Side-chain changes in a nanobody against lipoate-protein ligase

The target was a lipoate-protein ligase from Chloroflexota, possibly a single domain of the enzyme.

Target sequence: MKTATLTRKIPGGKLVRLDLTYSDHIESAKITGDFFLHPEDTLEALVAVIQGTALPINPTALTAKLEQVLADNNAQLIGASPADLVAILQEALT

Starting nanobody, numbered sequentially along the chain: QVQLVESGGGLVQAEGSLRLSCLVSGDIPEGYILGWYRQAPGKQREFVARIFSTDRTEYADSVRGRFTISKDNSKKTLYLQMGSLQPEDTAVYYCRLVDYKIYWGQGTQVTVSS

The predicted pose of the binder on its target:
């Protein structure tokens, strides 16, 4: 079981922090930062989709899943994009 | 489309036990969170316990050591074993599933008498 913490300022956006535990899968994920997300509990759905993802991640597929979360919840995410989150996730896992 | 149906609520004496069940119908993706929330009269809905698709569990401090969350994947059922029940545990208990969307059950009443 490994851990990773990574904080990044999104160019043109906001600060995002990821806190991860992982093995051959992502076991736990916490996403924090000063981005805007509404409805707020959409964050749990993003986390649910990320957790259980097998490593190595497929960044295109995972990005599409997070975009689907936003669509399914009629969510507004400002200051970070699903692609930004996945890029930070990939960096944290290397 | 997912539906959640709670059962197992009822009237119980203080220090008693109850087991709540939540049947999940529909397809569940590989990443999800299942949980129990409760709402007492005149109060906001509060977190009780959750279990992740990885089997990791989390509990509210008020129930830690008294309640046990579990799931049976073959029966698509979430459980809450409630022990050492107190009148303060009286509430409507709601099942919650989070995957791509957030789903709530209709709730089951638990009443703990002194």
């Amino acid at each position: 079981m490994k851990t990773a913490t990574l904080t990044r300022k999104i160019p043109g956006g906001k600060l995002v922090r990821l806190d991860l535990t992982y093995s051959d899968h992502i076991e736990s994920a916490k996403i924090t930062g000063d981005f805007f997300l509404h409805p707020e509990d959409t964050l749990e759905a993003l986390v649910a989709v990320i957790q259980g993802t097998a490593l190595p991640i497929n960044p295109t597929a995972l990005t599409a899943k997070l975009e689907q979360v936003l669509a399914d919840n009629n969510a507004q995410l400002i200051g970070a994009s699903p692609a930004d989150l996945v890029a930070i996730l990939q960096e944290a896992l290397t | 489309q997912v539906q959640l149906v709670e059962s197992g609520g009822g009237l119980v004496q203080a220090e008693g036990s109850l087991r709540l069940s939540c049947l999940v119908s529909g397809d569940i993706p590989e990443g999800y969170i299942l949980g129990w929330y409760r709402q007492a009269p005149g109060k906001q809905r509060e977190f009780v316990a959750r279990i992740f698709s990885t089997d990791r569990t989390e509990y509210a401090d008020s129930v830690r050591g008294r309640f046990t969350i579990s799931k049976d994947n073959s029966k698509k059922t979430l459980y809450l074993q409630m022990g050492s029940l107190q009148p303060e545990d009286t509430a409507v208990y709601y099942c919650r599933l989070v995957d791509y969307k957030i789903y709530w059950g209709q709730g089951t009443q638990v009443t703990v008498s002194s």

All structures and binding effects described here were computed, and none was measured.

The first mutant combined Arg96Asn and Ile102Phe in the binder's CDR3, and predicted target engagement fell far below that of the starting design. Arg96 had formed salt bridges with the target's Asp41 and Glu44, while Ile102 had rested against Asp41. The mutant could not be placed reliably on the target. Removing a positive charge beside these acids was a plausible cause, although the bulkier phenylalanine may also have contributed. The starting design remained the parent sequence, the best so far and the basis for the next change.

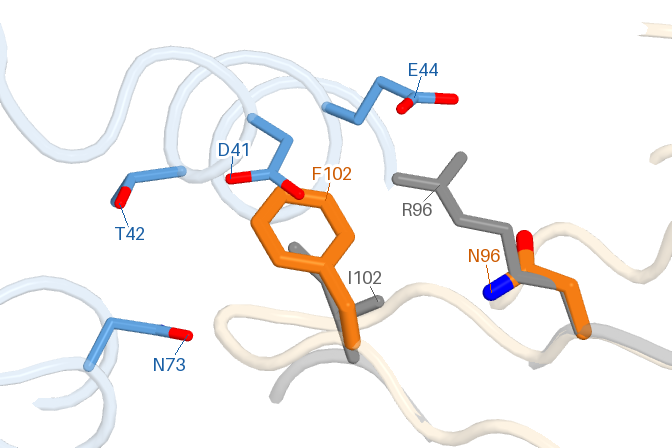
Arg96Asn and Ile102Phe laid onto the parent pose near target Asp41, Thr42, Glu44 and Asn73, with old side chains in gray, new ones in orange and target residues in blue. In every panel, a dashed line is a polar contact in that particular model; the text goes by what most predictions agree on, which may be fewer bonds.

Carrying Glu30Arg and Gly31Phe in CDR1, the binder was predicted to underperform the parent sequence by a wide margin. Glu30 had made no consistent contact, and Gly31 had only grazed the target's Ala48 and Gln51. No trustworthy binding geometry emerged. A large ring may have been hard to fit in place of glycine, but its effect could not be separated from the charge reversal next door.

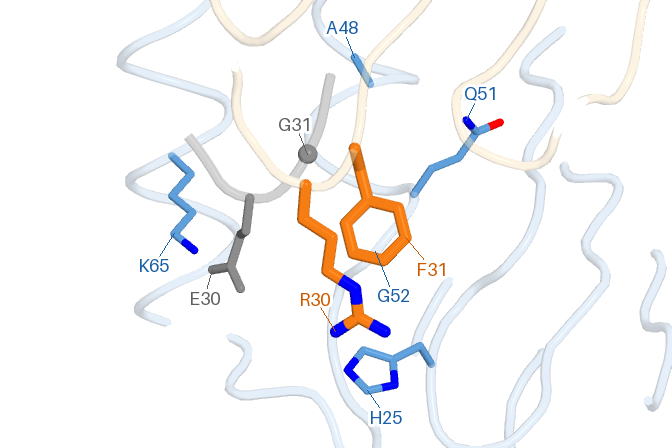
Glu30Arg and Gly31Phe with target His25, Ala48, Gln51, Gly52 and Lys65.

The CDR3 mutant Asp99Thr showed a gain in predicted affinity. Both the old and the new side chain lay at the edge of contact with the target's Ala45, Ala48 and Val49, so the contacts did not explain the gain. Perhaps a neutral residue cost less to hold beside this nonpolar helical surface than a carboxylate, which prefers to stay hydrated. Thr99 entered the parent sequence.

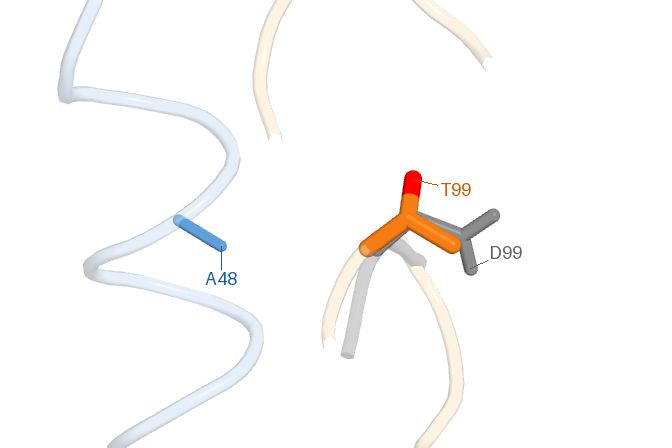
Asp99Thr beside target Ala48.

Introducing Tyr100Asp into CDR3 sharply decreased the predicted affinity. Tyr100 had packed against Val49, Lys65, Gln68 and Val69 on the target's helices, and its backbone had hydrogen-bonded to the target's Asn73. With aspartate, the position of the binder became uncertain. A short, charged side chain was presumably a poor substitute for a ring that covered valines and the aliphatic parts of longer residues.

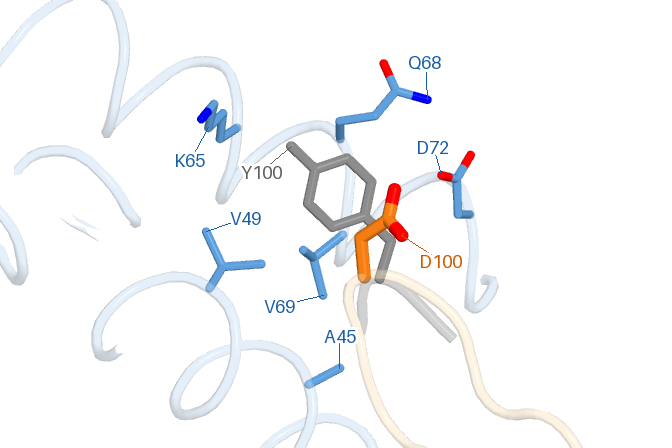
Tyr100Asp among target Ala45, Val49, Lys65, Gln68, Val69 and Asp72.

Gly31Ile in CDR1 together with Ile102Arg in CDR3 was predicted to be a major setback. In the parent sequence, Gly31 had skimmed the target's Ala48 and Gln51, and Ile102 had packed on Asp41. Although arginine might seem a natural partner for that aspartate, the mutant gave no dependable model of the complex. Either the branched side chain at 31 or the long, charged one at 102 could have been responsible.

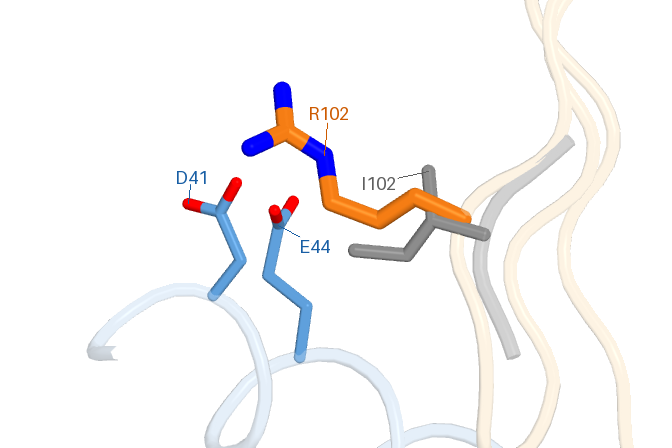
Ile102Arg laid onto the parent pose near target Asp41 and Glu44.

With Arg96Tyr, computed target engagement was greatly reduced. The salt bridge from the binder's Arg96 to the target's Glu44 gave way to a glancing contact, and elsewhere in CDR3, Lys101 lost its packing against the target's Asp72. Because this change came alone, it showed that Arg96 mattered in the model. Tyrosine offered size and a hydrogen-bonding group, so the missing property was probably the positive charge.

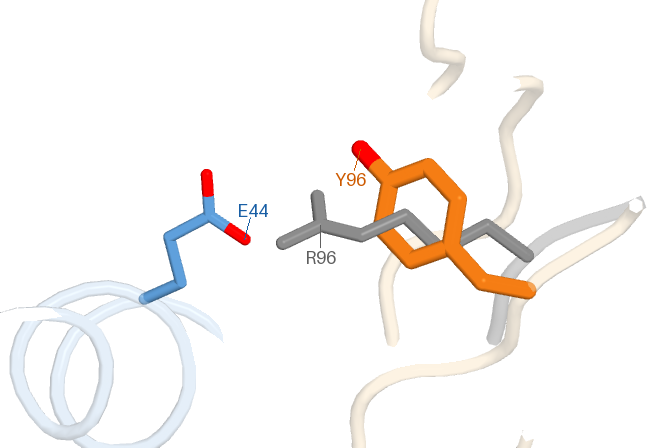
Arg96Tyr opposite target Glu44.

A binder bearing Gly31Ala and Arg96Ser was expected to bind far less well than the parent sequence. Neither the light touch of residue 31 on the target's Ala48 and Gln51 nor any contact from residue 96 could be followed, since the binding mode was unresolved. Serine could not replace the salt bridge to the target's Glu44, which may have been enough to account for the result. The effect of alanine itself remained unknown.

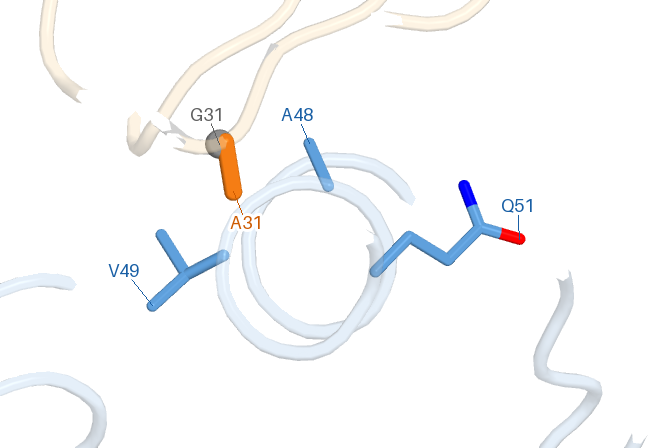
Gly31Ala laid onto the parent pose near target Ala48, Val49 and Gln51.

The mutant with Tyr32Asp in CDR1 and Tyr100Asp in CDR3 showed a large loss in predicted affinity. Tyr32 had only brushed the target's Ala48, whereas Tyr100 had lain across the patch around Val49 and Val69. The pair produced no credible complex. Since Tyr100Asp had done the same alone, little could be learned about position 32.

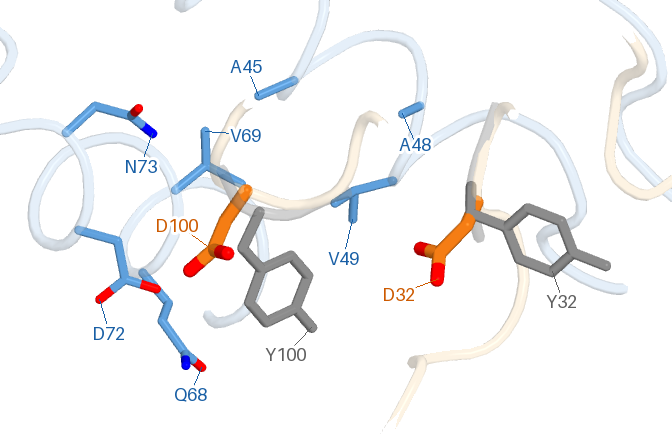
Tyr32Asp and Tyr100Asp laid onto the parent pose near target Ala45, Ala48, Val49, Gln68, Val69, Asp72 and Asn73.

Placing Phe52Asp in CDR2 lowered the modelled affinity steeply. Phe52 had packed against Gln51 in a target loop, and without it the binder found no well-defined position. Aspartate removed the aromatic surface and brought a negative charge toward the target's Glu27. Either effect might have been unfavorable.

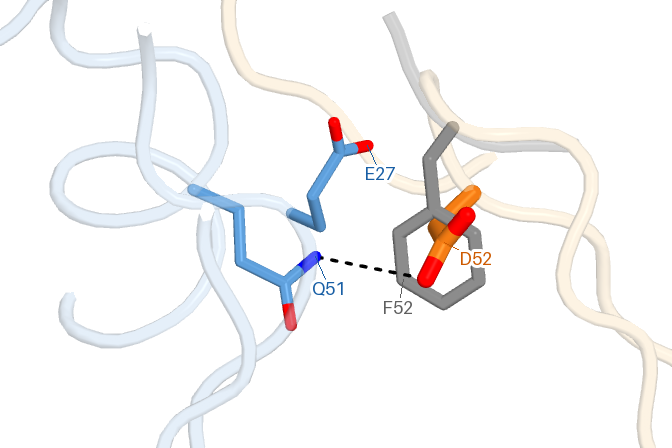
Phe52Asp with target Glu27 and Gln51.

Tyr100Lys looked, by computation, like a severe setback. The contacts that Tyr100 had made with the target's Val49, Lys65, Gln68 and Val69 had no reliable counterpart, because the complex could no longer be modelled with confidence. The target's Asp72 was nearby, but so was its positively charged Lys65. With both an acid and a base disfavored, this site seemed to call for an uncharged packing surface.

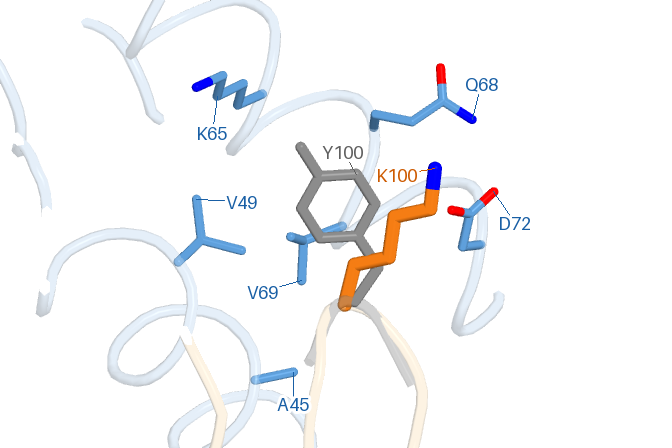
Tyr100Lys among target Ala45, Val49, Lys65, Gln68, Val69 and Asp72.

After Tyr100Phe, predicted target engagement was comparable to that of the parent sequence. Phenylalanine packed on the same target residues, Val49, Lys65, Gln68 and Val69, and kept the backbone hydrogen bond to Asn73. The two side chains differ only by a hydroxyl, which suggested that the ring did the work. With no clear gain, the parent sequence kept its tyrosine.

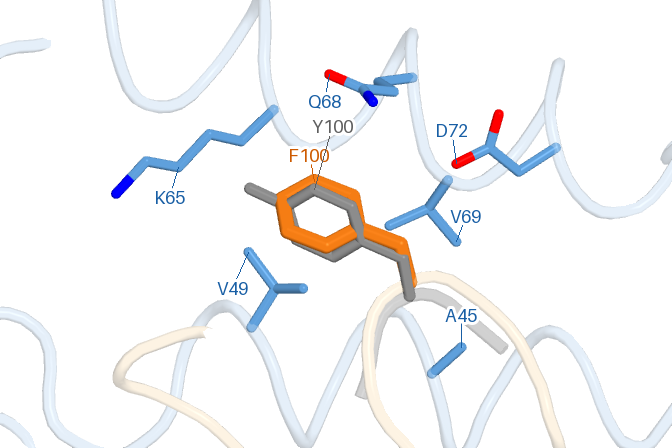
Tyr100Phe among target Ala45, Val49, Lys65, Gln68, Val69 and Asp72.

The binder with Tyr100Leu fell far short of the parent sequence in predicted binding. Leucine retained the backbone hydrogen bond to the target's Asn73 and still packed on Val69, but it lost the packing on Val49, Lys65 and Gln68. Being hydrophobic was apparently not enough. The breadth of a flat aromatic ring seemed necessary to span the patch.

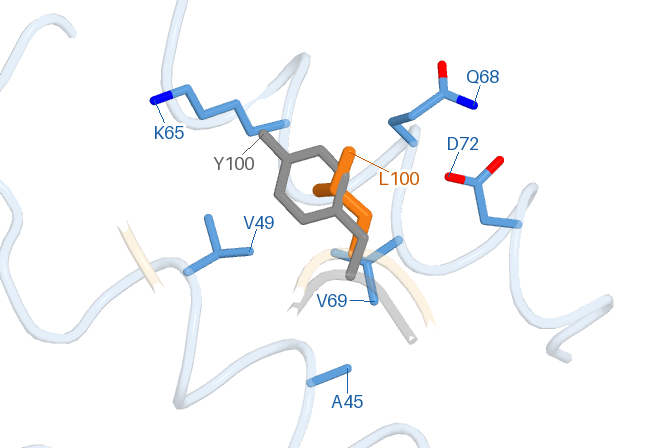
Tyr100Leu among target Ala45, Val49, Lys65, Gln68, Val69 and Asp72.

The CDR1 mutant Gly31Asn gained in computed affinity. Where glycine had hardly reached the target's Ala48 and Gln51, asparagine hydrogen-bonded to the backbone of Val49 and Gln51 and packed against Gly52. Here a target helix runs into a loop, and such places often leave backbone groups free to pair with a small amide. These new bonds probably explained the gain. They also showed that the position had room for a side chain, whatever had gone amiss in the earlier double mutants. Asn31 was carried forward.

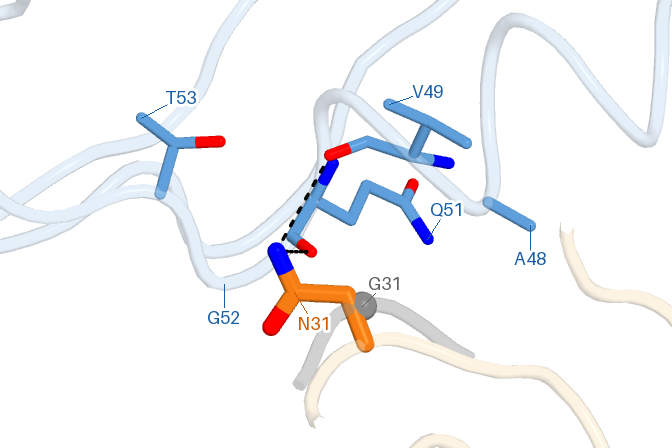
Gly31Asn with target Ala48, Val49, Gln51, Gly52 and Thr53.

Introducing Ile33Val in CDR1 and Thr99Ser in CDR3 increased the predicted affinity. Ile33 had packed on the target's Ala48, whereas valine only grazed Ala48 and Gln51. Serine, like threonine, stayed at the fringe of Ala45, Ala48 and Val49. In CDR2, the binder's Arg56 lost both its packing on the target's Ser28 and its hydrogen bond to Gln51. These thinner contacts did not explain the improvement. Trimming a methyl group from each side chain may have let the binder settle differently, but neither change could be credited alone. Both joined the parent sequence.

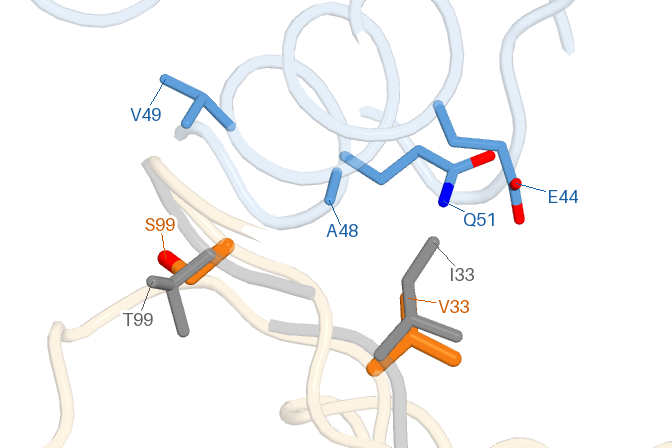
Ile33Val and Thr99Ser with target Glu44, Ala48, Val49 and Gln51.

Ser99Phe with Lys101Ser, both in CDR3, was predicted to be a substantial step backward. Ser99 had sat lightly against the target's Ala45, Ala48 and Val49, and Lys101 had packed on Asp72. The mutant's placement on the target was too uncertain to interpret. Phenylalanine may have crowded the helix, or shortening the lysine may have removed useful packing and a positive charge near an acid.

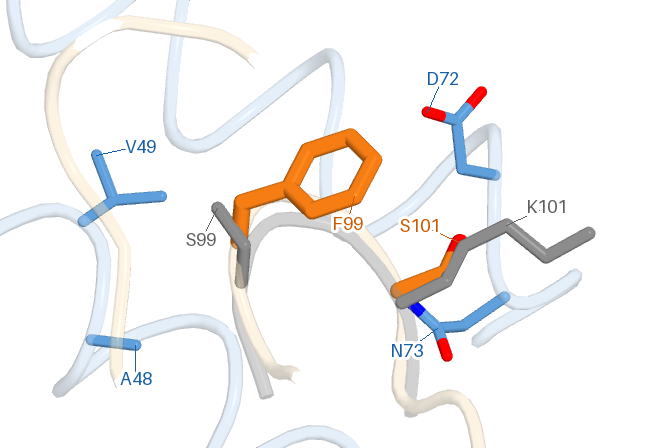
Ser99Phe and Lys101Ser with target Ala48, Val49, Asp72 and Asn73.

With Asn31Asp in CDR1, modelled target engagement dropped far below that of the parent sequence. By this stage, Asn31 hydrogen-bonded to the target's Thr53 as well as to the backbone of Val49 and Gln51, and it packed on Val49 and Gly52. Aspartate kept the packing on Val49 and gained a salt bridge with the target's Lys65, but lost the hydrogen bonds and the Gly52 contact. The two side chains are almost the same shape, yet only asparagine can donate hydrogen bonds to backbone carbonyls. The salt bridge apparently could not make up for that loss.

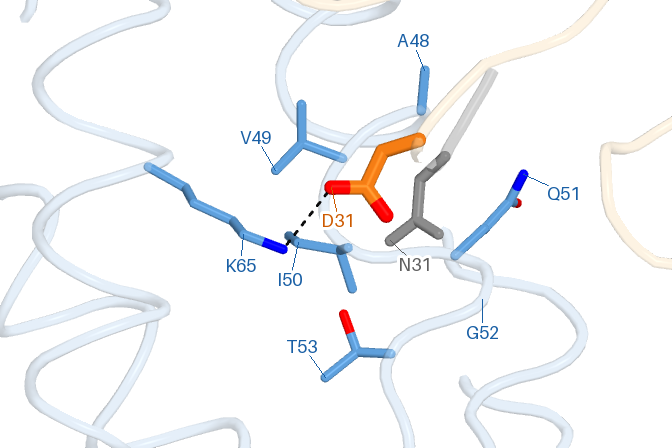
Asn31Asp with target Ala48, Val49, Ile50, Gln51, Gly52, Thr53 and Lys65.

Bearing Val33Thr in CDR1 and Val98Tyr in CDR3, the binder was predicted to perform much worse than the parent sequence. Val33 had made slight contact with the target's Ala48 and Gln51, while Val98 had packed on Glu44, Ala45 and Ala48. No convincing arrangement of the complex was found. Tyrosine may have been too large for that close fit against the helix, though the added polarity at position 33 could also have mattered.

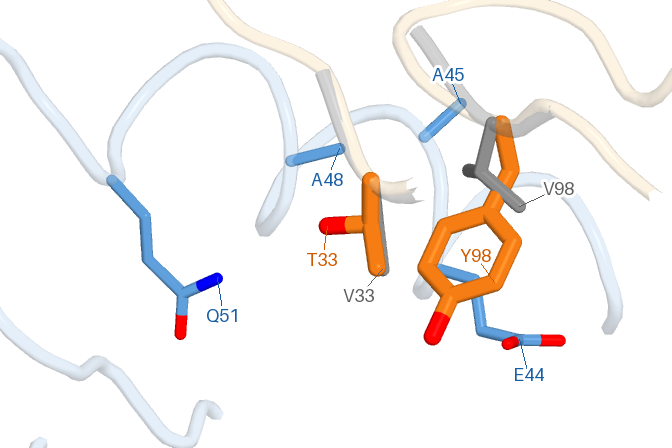
Val33Thr and Val98Tyr laid onto the parent pose near target Glu44, Ala45, Ala48 and Gln51.

The best design overall carried Gly31Asn, Ile33Val and Asp99Ser, the last reached by way of threonine. It was predicted to bind far better than the starting nanobody, and its interface was modelled with confidence.

Final sequence: QVQLVESGGGLVQAEGSLRLSCLVSGDIPENYVLGWYRQAPGKQREFVARIFSTDRTEYADSVRGRFTISKDNSKKTLYLQMGSLQPEDTAVYYCRLVSYKIYWGQGTQVTVSS

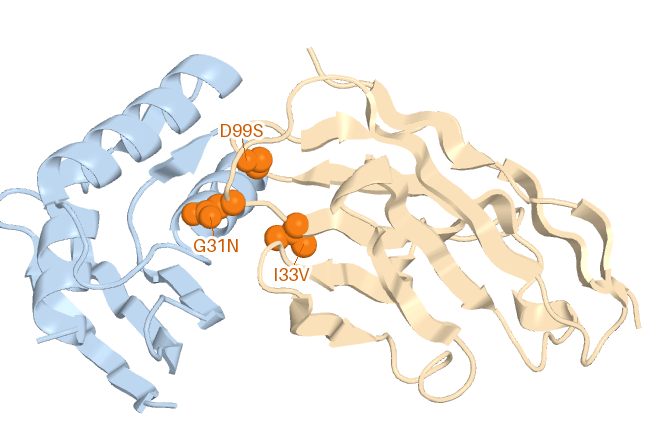
The whole final complex, with the target in pale blue, the binder in pale orange and the side chains that differ from the start as orange spheres.

For this target, the predictions favored an aromatic ring, tyrosine or phenylalanine, at binder position 100, covering the target's Val49, Lys65, Gln68 and Val69 while the backbone bonded to Asn73. They also favored arginine at 96, paired with the target's Glu44, and asparagine at 31, bonded to the target's Thr53 and the backbone of Val49 and Gln51. Small, neutral residues suited position 99, and valine at 33 did well alongside Ser99. The binder's Val98, Lys101 and Ile102 packed on the target around Ala45, Asp72 and Asp41, respectively, and its Arg56 bonded to the backbone of Glu27, although none of these was changed alone.

The predictions argued against aspartate at binder positions 31, 52, 99 and 100, against lysine or leucine at 100, and against giving up the arginine at 96. Bulky residues at 31, 98, 99 and 102 also fared poorly, but only in double mutants, so the case against them was less certain.